# Side-chain chemistry at the interface of a minibinder and a phage tail lysozyme domain

The site considered here, on a phage tail lysozyme domain-containing protein from an Alphaproteobacteria bacterium, mixes two kinds of chemistry. Aliphatic and aromatic side chains on its helices and loops lie beside charged and polar ones. A binder has to shield the first group from water without leaving the second short of partners. The design is a 69-residue minibinder with three helices. All structures and binding outcomes described here are predictions from modeled complexes, not measurements.

Target sequence: MLPPYWHFEQHHIKAIVDTAYEESGFRPCVKSRDGSVGLWQWRGSRRVYLHWRANTPATTCVSAESQVRFMIDELLTRREASAFFAARDYHTARSIFVRGFEVRRADLIRRAGL

Starting binder sequence: MKFIKKLEKFMKENKIDIDNIDDKDIEKLLKFFKKNGFDFLGKLSKEQKKTFKSFIVYLIEKVGEEFKK

Predicted structure:
């Protein structure tokens, strides 16, 4: 059964898309000096997990399709998902999406046993 | 109407096949998104348009999974 807030409104989609544009110029193979990669600039353990889930070597650009799938799956984890989907405007959704990166990183570290 | 439902209706009305989206279809979808507040999408390169296409396809697939199977 879907949570009551678990559906994409226009402002949610805009928050996600605008973040990708700002982070990577909407280019799937961008790599930054700090080691962040891809559309939503994954780094550290999240970058490792992205490549592992996509079955893609660490030195190879993950496909745009796999990046989008991974981002949505990552977003739909329950902690940040409830707040994100409950957001009623673009700025709130955007802030939660961007800041959820740090909380999701902690969760990913725990699940990976790191 | 939910945005995803608007997008699905637009694709149906414009005969855009989710399994066979061509360059003309991508242009129609970009215009739809721009009309709905996505202003920057009107200046994408070919590579960026492929990313946009991938985003649309998976977004619709995910909505389908949420509603039934």
């Amino acid at each position: 059964m879907l949570p009551p807030y678990w559906h994409f409104e226009q402002h949610h989609i805009k928050a996600i898309v605008d973040t990708a544009y700002e982070e990577s110029g909407f280019r799937p193979c961008v790599k930054s000096r700090d080691g962040s990669v891809g559309l939503w600039q994954w780094r550290g353990s999240r970058r490792v997990y992205l490549h592992w889930r996509a079955n893609t070597p660490a030195t190879t650009c993950v496909s745009a399709e796999s990046q989008v799938r991974f981002m949505i799956d990552e977003l739909l984890t329950r902690r940040e998902a409830s707040a994100f989907f409950a957001a009623r405007d673009y700025h709130t959704a955007r802030s939660i999406f961007v800041r959820g990166f740090e909380v999701r990183r902690a969760d990913l570290i725990r699940r990976a046993g790191l | 109407m939910k945005f995803i439902k608007k997008l699905e209706k637009f694709m149906k009305e414009n005969k855009i096949d989710i399994d066979n989206i061509d360059d003309k279809d991508i242009e129609k979808l970009l215009k739809f998104f721009k009309k709905n507040g996505f202003d920057f999408l009107g200046k994408l390169s070919k590579e960026q348009k492929k990313t946009f296409k991938s985003f649309i396809v998976y977004l619709i697939e995910k909505v389908g999974e949420e509603f039934k199977k």

Each trial edits the binder and compares the result with the reference, the best design up to that point.

## The central loop and the third helix

In the starting model, binder F38 reaches from the loop between the second and third helices to the target's Q10, I13, K14 and V17. The third helix runs past target F26, A64, V68 and I72.

Trial 1 changes F to N at position 38 and E to A at position 66, in the third helix. Computed binding goes down sharply. The variant cannot be placed on the target with confidence, so its contacts are unknown. A small amide is probably a poor substitute for a ring that covers target I13 and V17, but binder E66 had rested against target W6, and the two edits cannot be separated.

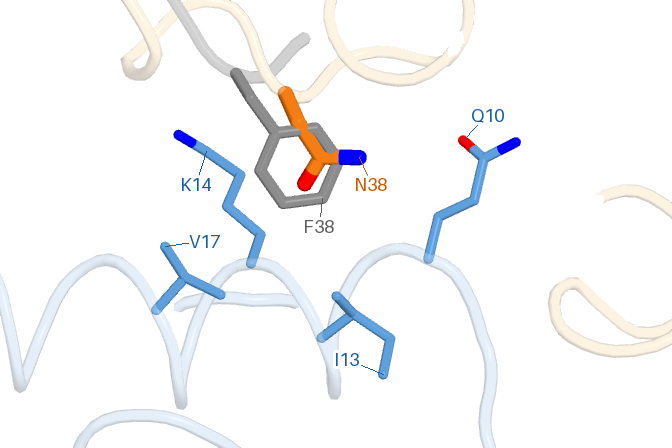
F to N at position 38, with the old side chain gray, the new one orange, and target Q10, I13, K14 and V17 blue. Only one of the repeated predictions is pictured each time, with dashes for its possible hydrogen bonds; the description keeps to bonds found in a majority of the models.

Trial 2 combines K to E at position 24 in the second helix with Y to E at position 58 and E to K at position 65 in the third. This variant comes out ahead in the prediction and becomes the reference. Binder positions 24 and 65 have no lasting contact with the target before or after. Binder Y58 lay against target V68, R69 and I72 and hydrogen-bonded to D73, whereas the glutamate lies along target E65, V68 and R69. A negative charge may suit the neighborhood of that arginine, although target E65 brings a like charge close and binder E61 loses its own salt bridge to R69. The credit belongs to the edits as a set.

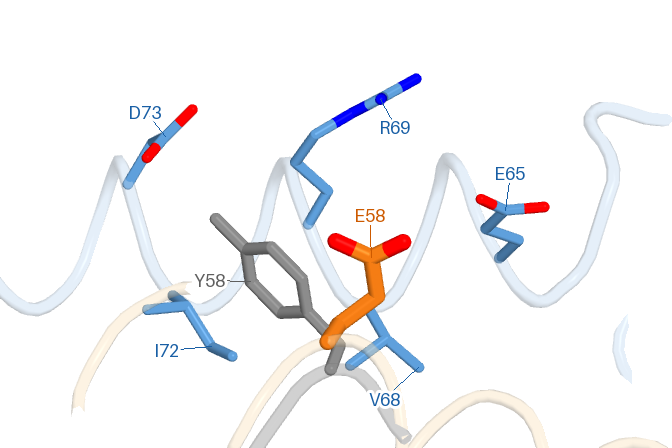
Y to E at position 58, beside target E65, V68, R69, I72 and D73.

Trial 3, F to V at position 40 in the central loop, gives a predicted gain and is carried forward. The phenylalanine met target V17, D18 and Y21, and the valine keeps only D18 and Y21. Its neighbor, binder L41, now settles against target V17 and F26. Farther away, binder E66 picks up target Y5 and binder E47 leaves target P28. The smaller residue seems to help by making room for the leucine to reach a hydrophobic surface.

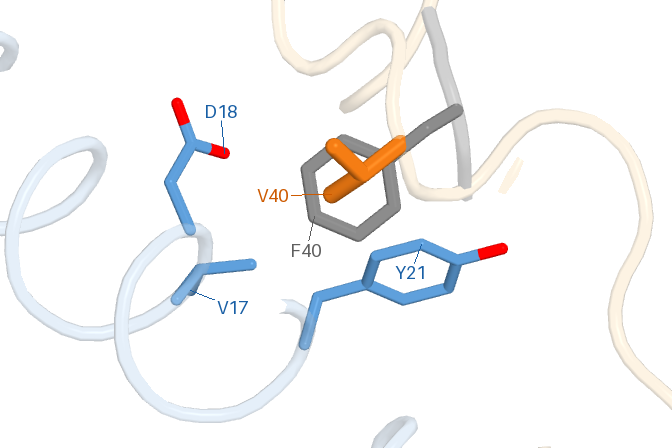
F to V at position 40, with target V17, D18 and Y21.

Trial 4 makes the edits F to L at position 3 in the first helix, N to D at position 36 in the second, and V to F at position 40. The predicted loss is large. Binder L3 still touches target Q10 and I13, and binder D36 retains the backbone hydrogen bond to Q10. The restored phenylalanine regains target V17 while binder L41 loses V17 and F26, reversing the change seen in trial 3. Binder I4 also leaves target I13, which binder L59 now touches. Position 40 probably explains some of the loss, but the other edits may add to it.

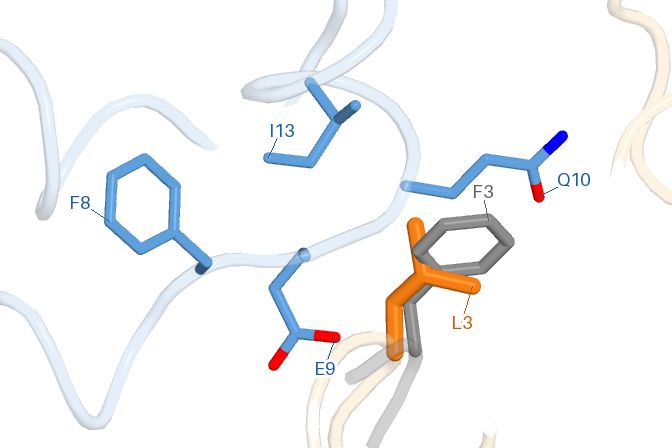
F to L at position 3, near target F8, E9, Q10 and I13.

Trial 5 pairs F to W at position 38 with E to R at position 58, and falls far behind in the prediction. The binder adopts a different pose, with its tryptophan against target S63 and A64, away from the phenylalanine's site. In the reference, binder E58 forms a salt bridge with target R69, while the arginine replacing it finds no consistent partner. Either an oversized ring or repulsion from R69 could disfavor the old arrangement.

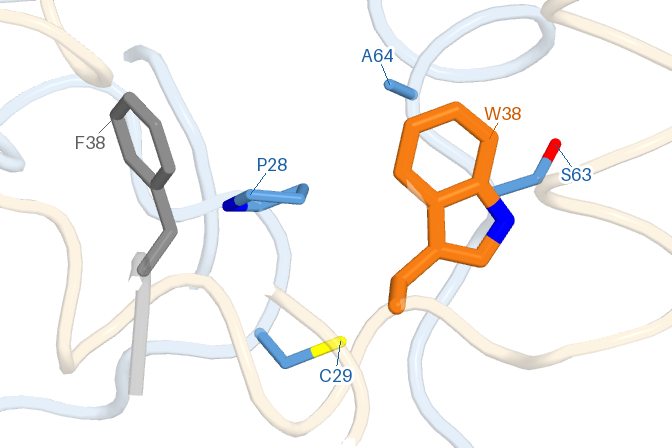
F to W at position 38, with the old binder laid onto the new pose and target P28, C29, S63 and A64 drawn.

Trial 6 is F to Y at position 38 alone, and computed binding goes down. The tyrosine stays against target Q10, I13 and K14 and adds a hydrogen bond to the backbone of Q10. However, it loses target V17, and binder V40 loses target D18. The new bond may not repay the cost of drawing a hydroxyl out of water and fitting it into a partly nonpolar site.

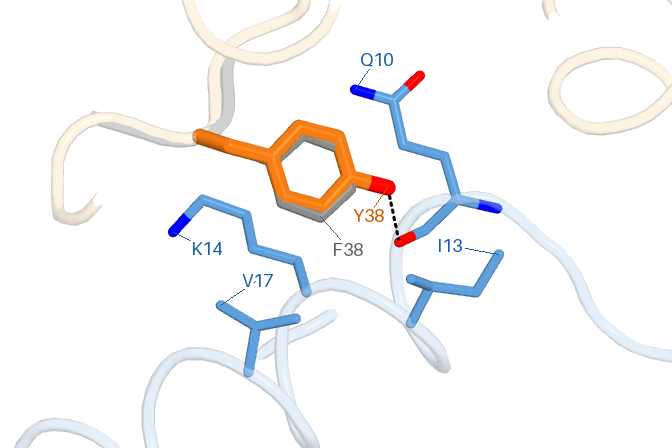
F to Y at position 38, among target Q10, I13, K14 and V17.

Trial 7 introduces L to M at position 41 in the loop and F to V at position 52 in the third helix. The result is a large predicted loss, and no reliable complex emerges. Binder L41 had covered target V17 and F26, while binder F52 only grazed F26. A flexible methionine may fill the leucine's place less well, or shrinking the phenylalanine may disturb the binder's own packing.

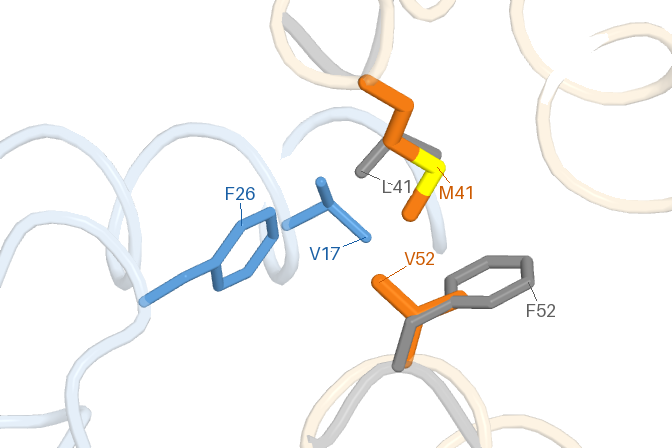
L to M at position 41 and F to V at position 52, with target V17 and F26.

Trial 8, E to W at position 58, comes out behind in the prediction. The tryptophan lies on target V68 and I72 but gives up the salt bridge to R69. Nearby, binder F55 loses target I16 and V68, and binder K62 loses target I72. New contacts from binder E47 to target P28 and from binder L59 to target I13 do not compensate. The ring appears to compete with its neighbors for hydrophobic surface, whereas glutamate supplies a complementary charge.

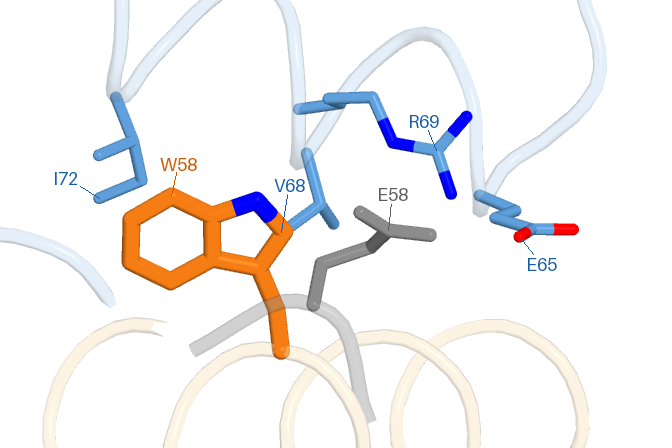
E to W at position 58, with target E65, V68, R69 and I72.

## The binder's ends and the surface around target F26

Trial 9 changes I to S at position 4 in the first helix, together with Q to R at position 48 and F to K at position 67 in the third. Computed binding drops steeply, and the model leaves the binder's placement uncertain. In the reference, binder I4 touches target I13 and binder F67 touches target Y5. Binder Q48 lies along target F26 and R27 and hydrogen-bonds to the backbone of G25. Replacing hydrophobic residues with polar ones and bringing a positive charge near R27 could each be costly.

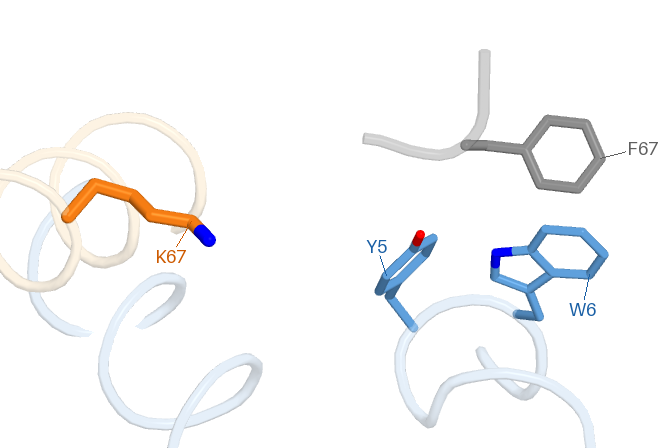
F to K at position 67, with the variant laid onto the earlier design's pose beside target Y5 and W6.

Trial 10 joins M to Y at position 1, the binder's N-terminus, to V to F at position 40, for a predicted loss. The methionine only brushed target W6 and F8, whereas the tyrosine rests on H7 and makes a backbone hydrogen bond to E9. Binder F3 also gains target E9, and binder L59 gains target I13. Yet binder F40 again takes target V17 while binder L41 loses V17 and F26. This recurring exchange suggests that bulk at position 40 obstructs the leucine.

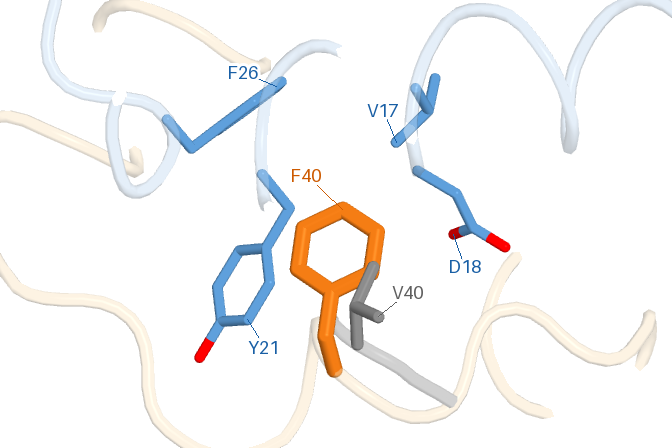
V to F at position 40, with target V17, D18, Y21 and F26.

In trial 11, L to I at position 41 is the only edit, and computed binding goes down by a large margin. The isoleucine holds neither target V17 nor F26. Contacts also vanish between binder I4 and target I13, binder V40 and target D18, and binder E66 and target Y5. Since the two residues are isomers, shape is the likely cause: isoleucine branches closer to the backbone, which may alter both its reach and the loop's conformation.

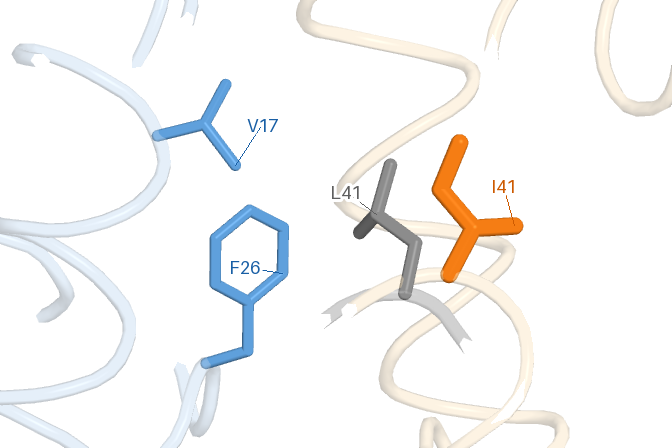
L to I at position 41, next to target V17 and F26.

Trial 12 makes the loop edits M to W at position 1, K to I at position 2 and G to E at position 37. It comes out far behind in the prediction. The tryptophan gains target H7 and a main-chain hydrogen bond with F8. Binder positions 2 and 37 remain only lightly engaged, and binder E66 loses target Y5. These modest changes do not explain so large a loss. Glycine may permit a backbone turn ahead of binder F38 that glutamate resists, but no trial isolates this.

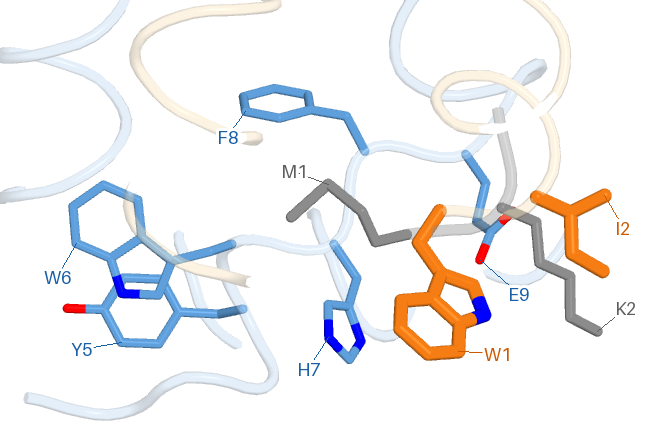
M to W at position 1 and K to I at position 2, with target Y5, W6, H7, F8 and E9.

Trial 13 combines F to Q at position 3 with T to I at position 51 in the third helix, and the predicted loss is large. The pose shifts, and the glutamine touches target E9 in place of Q10 and I13. The isoleucine keeps target F26 and L39 and adds P28 and A64, but the threonine's hydrogen bond to the F26 backbone is gone. Although binder F55 gains target M71, binder I4, N36 and F38 lose their links to target I13, Q10 and V17, respectively. Both the ring and the hydroxyl may help hold the binder in register.

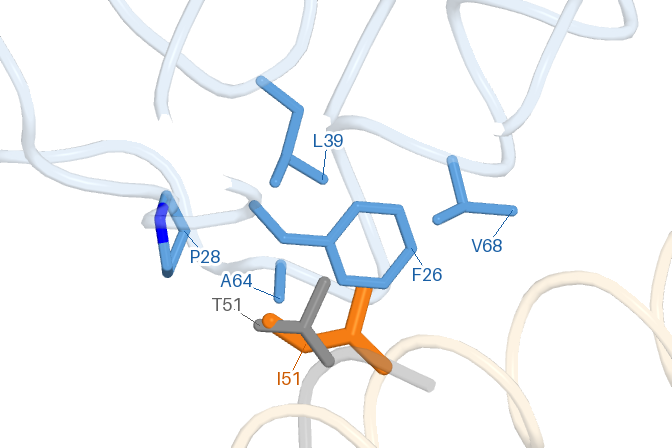
T to I at position 51, with target F26, P28, L39, A64 and V68.

## The far end of the third helix

Trial 14 changes L to F at position 59 and K to L at position 62. Computed binding goes up, and the variant becomes the reference. Binder L59 made only glancing contact with target I13 and I72, whereas the phenylalanine fits against both and reaches F8. Binder L62 keeps the lysine's contacts with target R69 and I72 while giving up its salt bridge to D73. Binder F55 gains target W40, although binder I4 leaves target I13 and binder V40 leaves target D18. Fuller hydrophobic burial plausibly outweighs the lost ion pair, with neither edit tested alone.

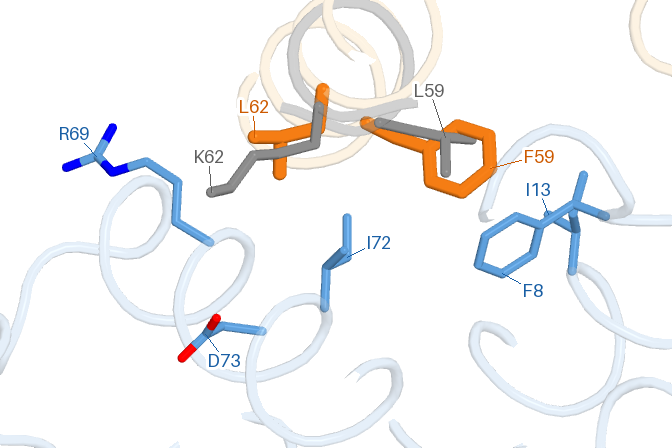
L to F at position 59 and K to L at position 62, with target F8, I13, R69, I72 and D73.

Trial 15 applies F to Y at position 38 and F to L at position 59, and computed binding falls a long way. The tyrosine again bonds to the backbone of target Q10, this time keeping V17, so losing V17 cannot be the whole objection to it. The leucine retains target I13 but not F8 or I72. Binder F55 loses target W40, binder E58 draws back from target R69, and binder T51 loses its hydrogen bond, despite new contacts from binder K2, I4 and T51. Tyrosine alone gave a more moderate loss on an earlier reference, which suggests that the ring at position 59 also matters.

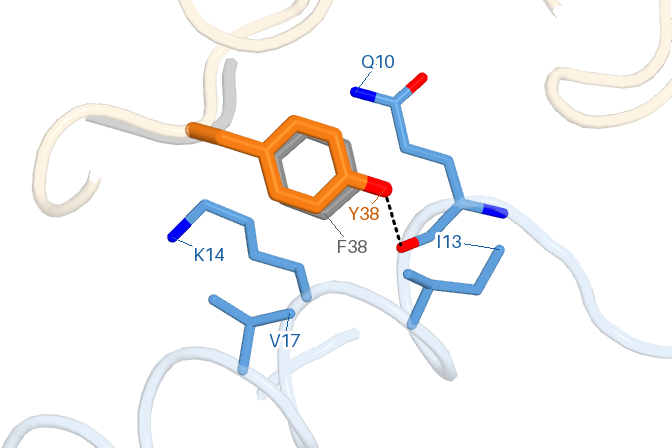
F to Y at position 38, shown with target Q10, I13, K14 and V17.

Trial 16, V to S at position 63, brings a predicted loss. The valine rested against target Y5, while the serine only skims W6 and F8. Binder F55 again loses target W40, and binder E58 no longer lies against target R69. A nonpolar side chain here may help seat the whole helix.

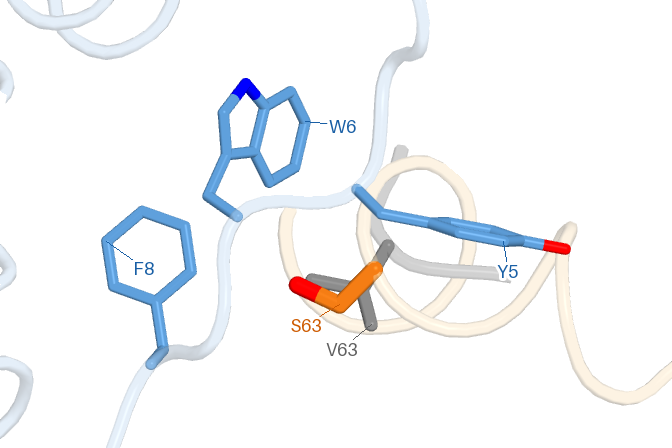
V to S at position 63, near target Y5, W6 and F8.

## The interface as a whole

The best design is that of trial 14, which carries the edits of trials 2, 3 and 14. It is far ahead of the start in predicted binding, and its interface is modeled with confidence.

Final binder sequence: MKFIKKLEKFMKENKIDIDNIDDEDIEKLLKFFKKNGFDVLGKLSKEQKKTFKSFIVEFIELVGKEFKK

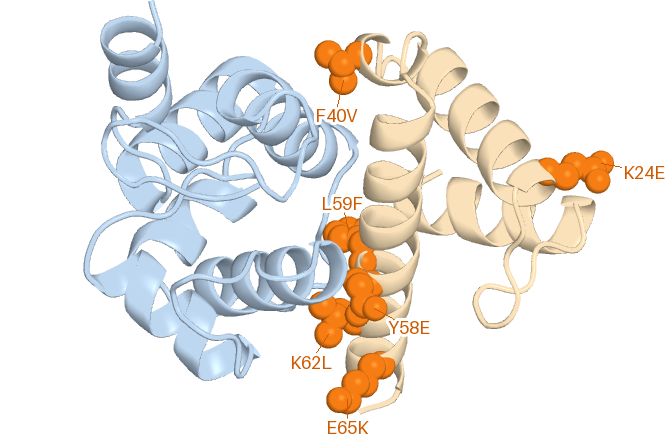
The final complex, with the target pale blue, the binder pale orange, and side chains that differ from the start as orange spheres.

The predictions favor a binder that covers the target's hydrophobic surface with closely fitted side chains. In the central loop, this means phenylalanine at position 38 over target I13 and V17, a small valine at 40, and leucine at 41 against target V17 and F26. On the third helix, binder F55 and F59 cover target I13, V68 and I72 between them, with binder L62 alongside and a nonpolar V63 against target Y5. Binder F3 adds further cover for target I13.

The favored polar groups have specific partners: binder E58 pairs with target R69, and binder Q48 and T51 bond to the target backbone at G25 and F26. The evidence for positions 3, 48, 51, 59 and 62 comes only from combined edits, and position 55 is never varied.

The single edits argue against tyrosine at position 38, phenylalanine at 40, isoleucine at 41, tryptophan at 58 and serine at 63. On this target, the predictions favor an added ring or hydrogen bond only where it leaves the neighboring side chains well seated.